# Side-chain choices in a nanobody against a methyltransferase DNA-binding domain

The starting design is a 124-residue nanobody (VHH) that sits across helices and loops of its target, a methylated-DNA-[protein]-cysteine S-methyltransferase DNA binding domain-containing protein from unclassified Spirochaetota.

Target: MKEQVMTIRWILSQIPYSRVCSYGGVAALAGVPLGARTVARLLHSCSKVDRLPWWRVIRSDGHIALPKGGGFEEQAARLAEEGIRVDSHGMVNLAEYAWYGPVPVQPGSSGQWPEA

Starting binder: EVQLVESGGGVVQPGGSLRLSCAASGFTISNSFLYWYRQAAGIERELIASITFLGIKRYVDSVKGRFTISRDNSENTMYLQMNSLRAEDTGLYYCAAVKFNPRNIIPSGLTDYWGQGTLVTVSS

Here is the predicted structure of the unmutated complex.
Amino acid sequence: MKEQVMTIRWILSQIPYSRVCSYGGVAALAGVPLGARTVARLLHSCSKVDRLPWWRVIRSDGHIALPKGGGFEEQAARLAEEGIRVDSHGMVNLAEYAWYGPVPVQPGSSGQWPEA
Amino acid sequence: EVQLVESGGGVVQPGGSLRLSCAASGFTISNSFLYWYRQAAGIERELIASITFLGIKRYVDSVKGRFTISRDNSENTMYLQMNSLRAEDTGLYYCAAVKFNPRNIIPSGLTDYWGQGTLVTVSS
Repeated sequence: MKEQVMTIRWILSQIPYSRVCSYGGVAALAGVPLGARTVARLLHSCSKVDRLPWWRVIRSDGHIALPKGGGFEEQAARLAEEGIRVDSHGMVNLAEYAWYGPVPVQPGSSGQWPEA
Repeated sequence: EVQLVESGGGVVQPGGSLRLSCAASGFTISNSFLYWYRQAAGIERELIASITFLGIKRYVDSVKGRFTISRDNSENTMYLQMNSLRAEDTGLYYCAAVKFNPRNIIPSGLTDYWGQGTLVTVSS
């Protein structure tokens, strides 16, 4: 439990500026297959994630999960500040912005998988 | 001193197989994300496969089904099994690592390590 939480928190901390990852994607990287709800619960505990980029986590279909009036507007604003487009339906283009885990830095690299 | 050292490159005919090794020293790979890159002449170094510290593998489409990344934490070594090799697979193959640090949750720079490369030549 505690080791799992630390792993999830570390993965969250690695999501780069201007990139997003799904709840299930974070869970998979942290070794918790089918653990999207665990990631969501961790992020819902706001005081425990105050240094983590919670706004960079979205649903696997590309939608912001937080409801309007319940965090949607803040998440959308933070994503927009980073140059991430959120359309009128609350959707982010995963083909353009998805992050699939840490990659090493190399000259000219954006830290992206070439086929994402 | 941290090092990643690739080995197993060589000359092979199309359709053949090679197994590359990446031996780590100065750190344990059990806490690392591991990667294979390749660089053909005149092309940027490209990521072709990765394996997380928990064993989740990813591949680019051009190698999927032909290459298999694996890790052996007891030997502190990563492998790339390359089957059904093609001329376009020719290039320098590099291993790389990103160290997972669960005790440092502040987003600071990643700790990246790179090998020197091993040459794979696929020619008749």

Numbering is sequential along each chain and follows no antibody scheme. The binder's CDR3 meets the target helix bearing M6, T7 and W10. Binder F33, Y35, Y37, A96, V98, D112 and W114 gather around the target's P102–Q106 loop, while binder R58 lies against target Y100 and W113.

All structures and binding changes here are computed, and none has been checked by experiment. Each step mutates the template, meaning the best design so far.

## Step 1. A96D and V98P

Problem: If I introduce A96D and V98P, does predicted binding go down?

Solution: Yes, it drops sharply. Both original CDR3 residues rest on target P104, and the variant cannot be placed reliably. A charge beside that nonpolar ring, or a proline constraining the binder's backbone, could be responsible.

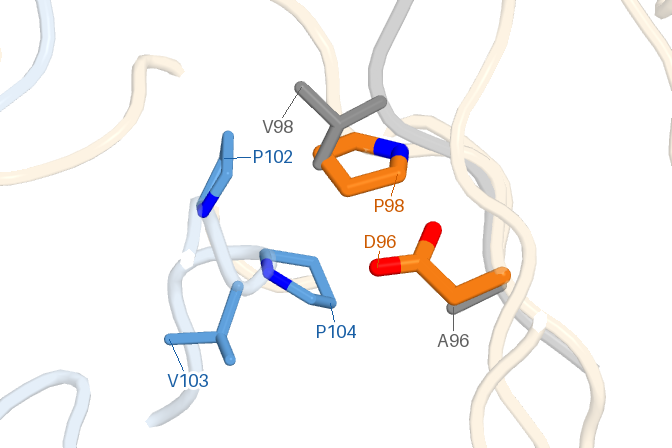
V98P and A96D are laid onto the template's pose near target P102, V103 and P104, with old side chains gray, new ones orange and target residues blue. Throughout, dashed lines are the polar contacts of just the one model drawn; the discussion ignores those that don't recur across predictions.

## Step 2. R58Y

Problem: What does R58Y do to predicted binding?

Solution: It impairs binding severely in the model. R58, in CDR2, lies along target Y100 and W113, whereas tyrosine yields no dependable pose. A flexible cation may suit these aromatic rings better than another rigid ring does.

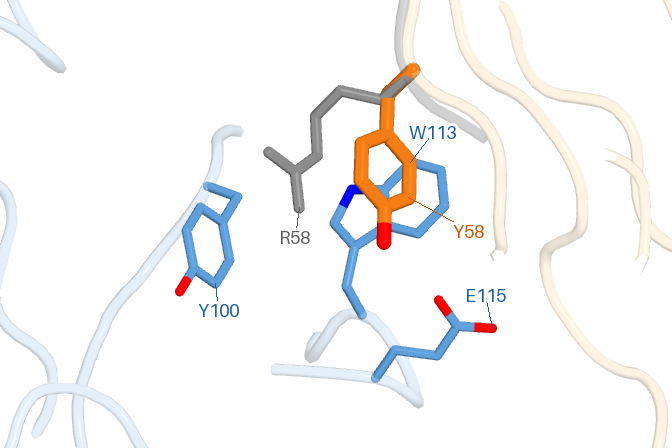
R58Y is overlaid on the template's pose beside target Y100, W113 and E115.

## Step 3. T52F and A96F

Problem: Would the T52F, A96F variant be expected to bind better or worse than the template?

Solution: Far worse. Binder T52 only grazes target L29, and A96 sits against target P104. With phenylalanines there, the binding mode is uncertain, perhaps because one or both rings lack room.

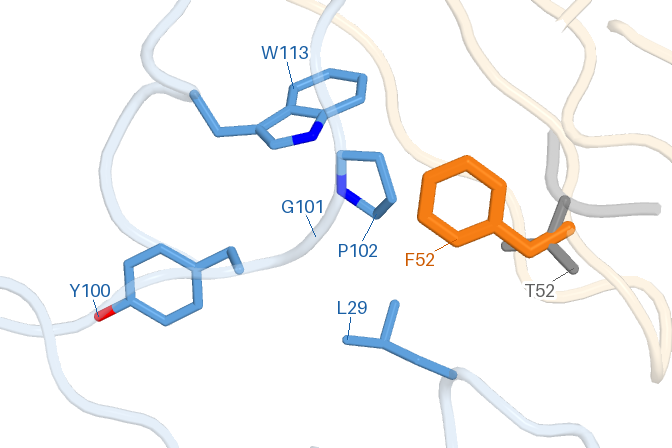
T52F is shown with target L29, Y100, P102 and W113.

## Step 4. Y35N and D112L

Problem: Should I expect Y35N with D112L to leave binding intact, or change it?

Solution: Expect a large change for the worse. Binder Y35 and D112 both touch target P104 and hydrogen-bond to the target backbone, at P102 and V105 respectively. No convincing pose emerges. Asparagine probably lacks tyrosine's reach, and leucine's side chain cannot hydrogen-bond.

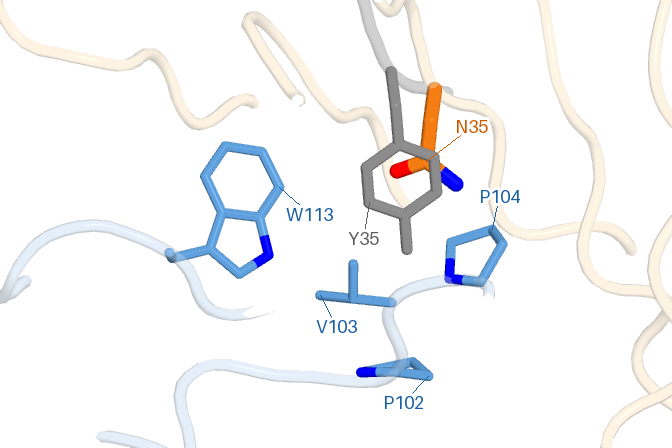
Y35N is shown with target P102, V103, P104 and W113.

## Step 5. Y35L and R58H

Problem: Do Y35L and R58H bring about stronger predicted binding than the template's?

Solution: No, predicted binding weakens, and the pose is unresolved. Leucine lacks the hydroxyl that Y35 offers to target P102, while histidine is shorter than the arginine spanning target Y100 and W113. Either change could matter.

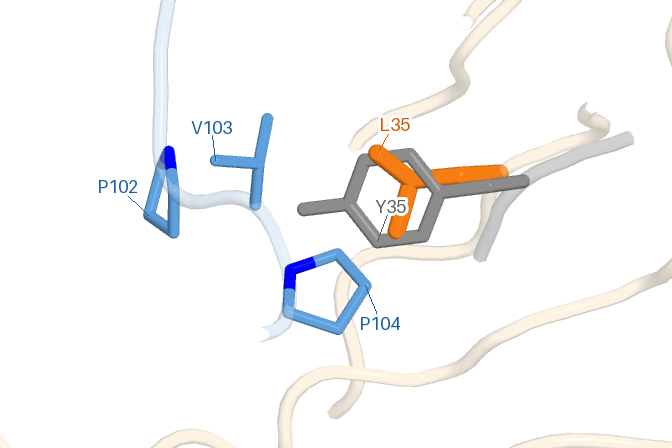
Y35L is shown beside target P102, V103 and P104.

## Step 6. R58I and Y59S

Problem: If I introduce R58I and Y59S, does computed binding fall?

Solution: Yes, it falls. Position 58 lets go of target Y100 and W113, and position 59 loses its faint touch on target W113 and E115. Binder L47 and S50 also leave W113, and I56 leaves target A28. New packing of binder W114 against target V105 and P107 apparently cannot compensate.

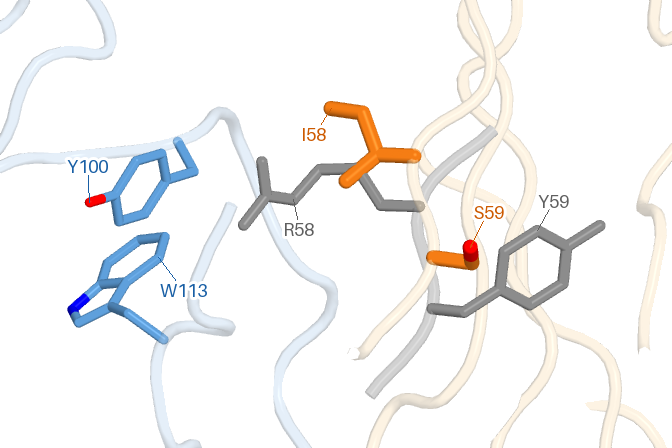
R58I and Y59S are shown with target Y100 and W113.

## Step 7. F100V and I105L

Problem: What do F100V and I105L do to binding?

Solution: They greatly enhance predicted binding, and this variant becomes the template. Binder I105 only brushes the target, but L105 nestles against target R9, W10, S13 and D50 and makes a backbone hydrogen bond to S13. V100 keeps target W10 while giving up T7, and binder I56 leaves target A28. Leucine's shape may fit the helix better, though neither mutation is tested alone.

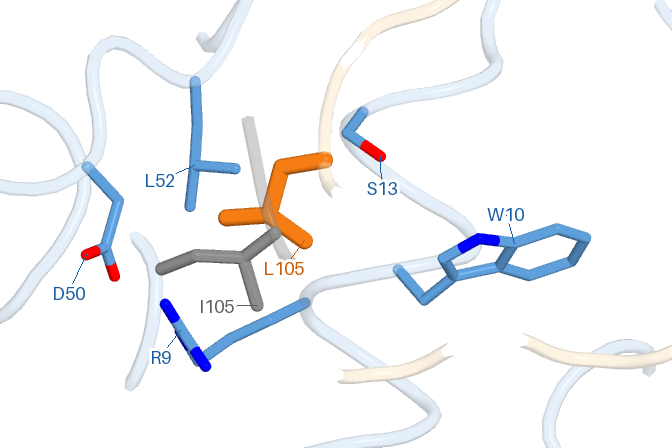
I105L is shown among target R9, W10, S13, D50 and L52.

## Step 8. Y35M and L110V

Problem: Would the Y35M, L110V variant bind better or worse than the template?

Solution: Much worse, by prediction, with no trustworthy pose. Binder L110 has no stable target contact to lose. Suspicion therefore falls on the loss of Y35's ring and hydroxyl from the target's P102–P104 stretch, although valine could also alter CDR3's shape.

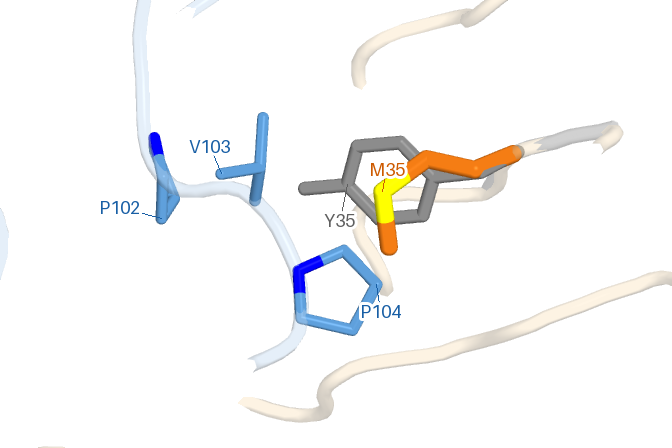
Y35M is laid onto the template's pose beside target P102, V103 and P104.

## Step 9. A96V and N101M

Problem: Should I expect A96V and N101M to preserve binding, or change it?

Solution: Expect it to change, much for the worse. V96 still touches target P104, but M101 merely rests on target W10, where N101 makes a backbone hydrogen bond. Binder L105 also loses target R9, W10 and its bond to S13. A loosened grip on the helix seems to outweigh a new contact between binder L47 and target V103.

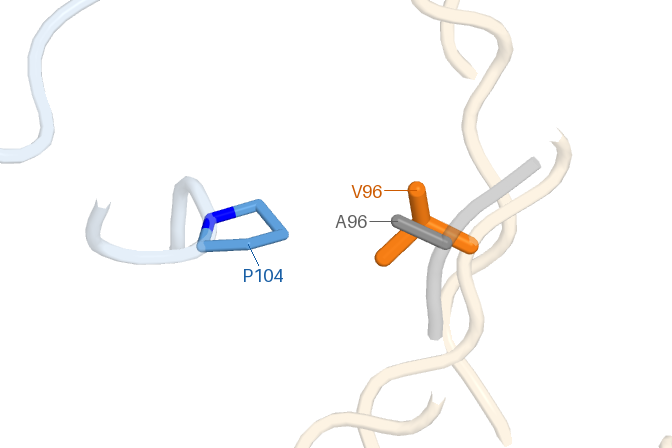
A96V is shown next to target P104.

## Step 10. S50F and R58L

Problem: Do S50F and R58L give stronger binding than the template's?

Solution: No, modelled binding weakens greatly. Binder S50 touches target W113, and R58 touches both W113 and Y100. The variant has no reliable placement, so crowding by phenylalanine and the loss of arginine both remain possible causes.

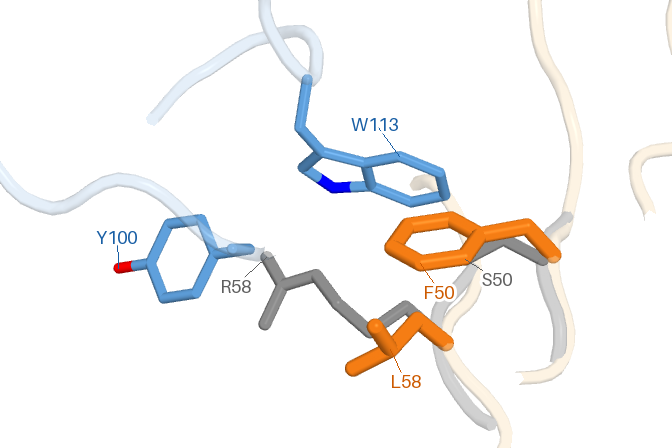
S50F and R58L are overlaid on the template's pose near target Y100 and W113.

## Step 11. P102L and P107K

Problem: If I introduce P102L and P107K into the binder, does binding go down?

Solution: Yes, it is predicted to drop. L102 adds target E3 and T7 to the existing M6 contact, while K107 loses proline's light touch on target S13 and Q14. Elsewhere contacts shift both ways, with binder Y35 no longer packing against target P102. The contacts give no clear cause, but the prolines may help hold CDR3 in shape.

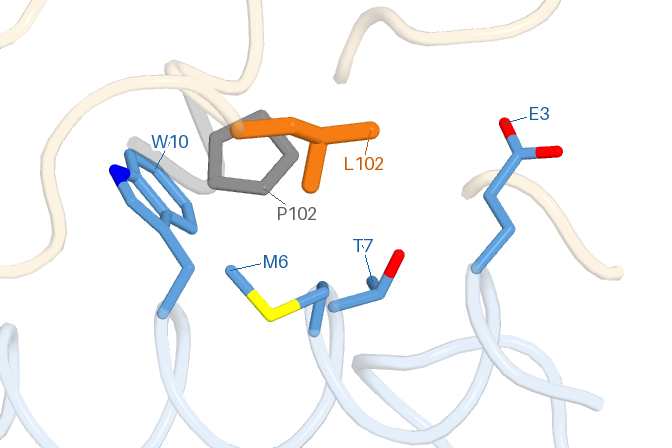
Binder P102L is shown with target E3, M6, T7 and W10.

## Step 12. F33I and Y35M

Problem: What do F33I and Y35M do to binding?

Solution: They badly impair predicted binding and leave the pose in doubt. In the template, F33 contacts target I11, L29 and P102, and Y35 covers target P102–P104. Aliphatic side chains probably replace these flat CDR1 rings poorly.

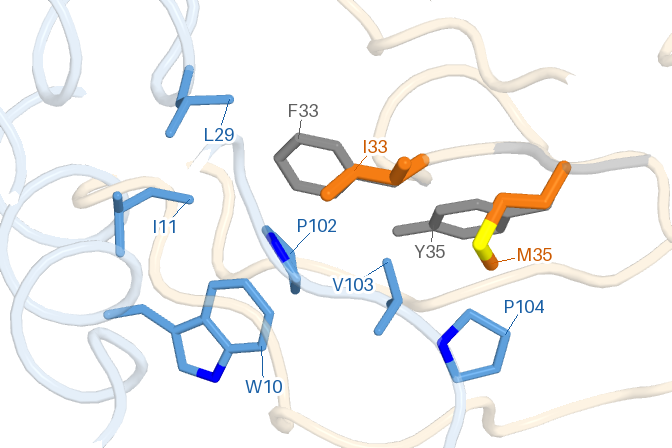
F33I and Y35M are laid onto the template's pose among target W10, I11, L29 and P102–P104.

## Step 13. L110G

Problem: Would the L110G variant bind better or worse than the template?

Solution: Better, as computed, and it becomes the template. L110 makes no lasting target contact, and G110 only skims target W10 and Q14. However, binder S108 and G109 gain backbone hydrogen bonds to Q14. Glycine's conformational freedom plausibly lets the loop settle against the helix.

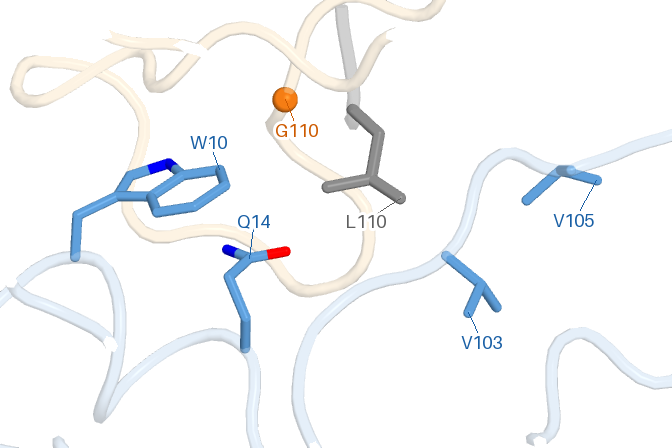
L110G is shown with target W10, Q14, V103 and V105.

## Step 14. F33W

Problem: Should I expect F33W to leave binding intact, or change it?

Solution: Expect a steep decline. Tryptophan retains phenylalanine's contacts with target I11, L29 and P102 and adds W10, so the contacts alone do not explain the result. The larger ring may strain the fit.

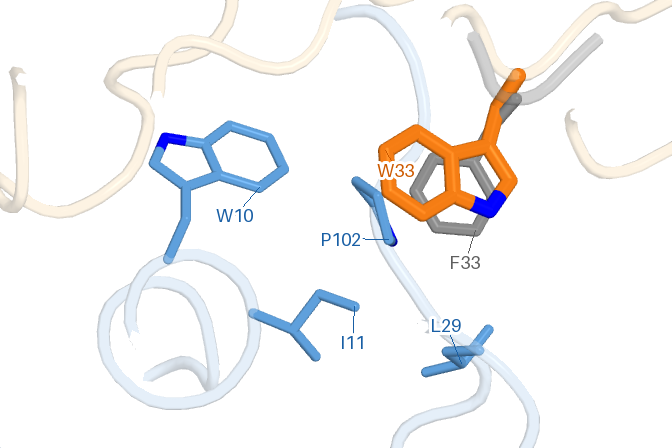
F33W is shown among target W10, I11, L29 and P102.

## Step 15. F53Y and N104Y

Problem: Do F53Y and N104Y bring about stronger binding than the template's?

Solution: No, predicted binding weakens. F53 lies on target A30 and G31; Y53 keeps A30 and hydrogen-bonds to the backbone of L29 and A30. Y104, however, loses N104's backbone hydrogen bond to target W10. Binder R45 and G109 also lose their bonds to target Q106 and Q14, and L54 leaves target P33. These losses seem to outweigh the gains.

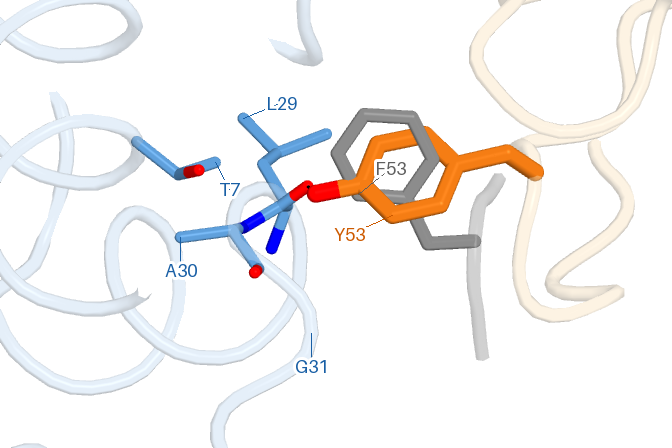
F53Y is shown with target T7, L29, A30 and G31.

## Step 16. F53L and S108G

Problem: If I introduce F53L and S108G, does predicted binding go down?

Solution: No, it goes up, and both mutations are kept. L53 covers target A30 and G31 as phenylalanine does, and G108 retains the backbone hydrogen bond to target Q14. These unchanged contacts leave the gain unexplained, though a neater fit or an easier loop turn is possible.

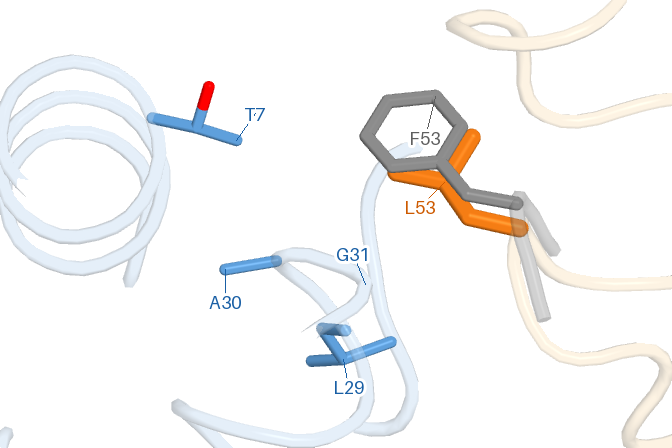
F53L is shown with target T7, L29, A30 and G31.

## The best design and what the target favors

The best design carries F53L, F100V, I105L, S108G and L110G. It is predicted to bind far better than the start, and its interface is modelled with confidence.

Final binder: EVQLVESGGGVVQPGGSLRLSCAASGFTISNSFLYWYRQAAGIERELIASITLLGIKRYVDSVKGRFTISRDNSENTMYLQMNSLRAEDTGLYYCAAVKVNPRNLIPGGGTDYWGQGTLVTVSS

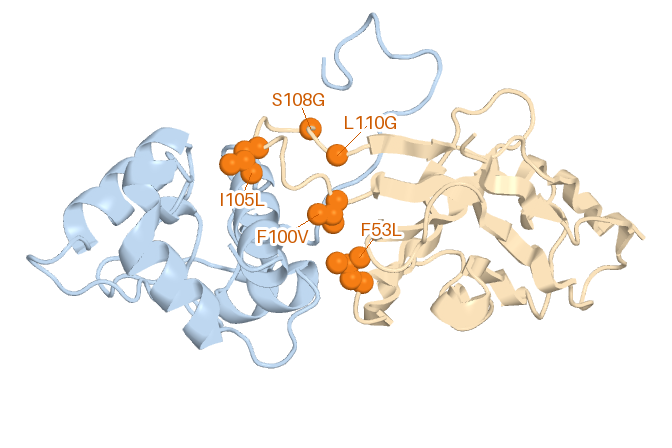
The final complex has the target in pale blue and the binder in pale orange, with side chains that differ from the start as orange spheres.

Around the target's Y100–Q106 loop, the predictions favor phenylalanine at binder position 33, tyrosine at 35 for its ring and hydroxyl, and arginine at 58 against target Y100. They also favor retaining binder A96, V98 and D112, although these, like Y35, are changed only in pairs. Binder Y37, R45 and W114 contact this loop too, but are untested.

Along the target's M6–Q14 helix, the predictions favor a CDR3 that brings its backbone close. Binder V100 and L105 supply nonpolar packing on target W10, while N101, N104, L105, I106, G108 and G109 make backbone hydrogen bonds to the helix, apparently helped by glycine at 110. Leucine at binder 53, against target A30 and G31, is favored together with glycine at 108.

The predictions argue against tryptophan at binder 33 and against replacing Y35 or R58. On the evidence of paired mutations, they also disfavor bulk or charge at 96 and the loss of CDR3's asparagines and prolines. An added contact does not reliably help, and the favored designs preserve the backbone hydrogen bonds to the helix.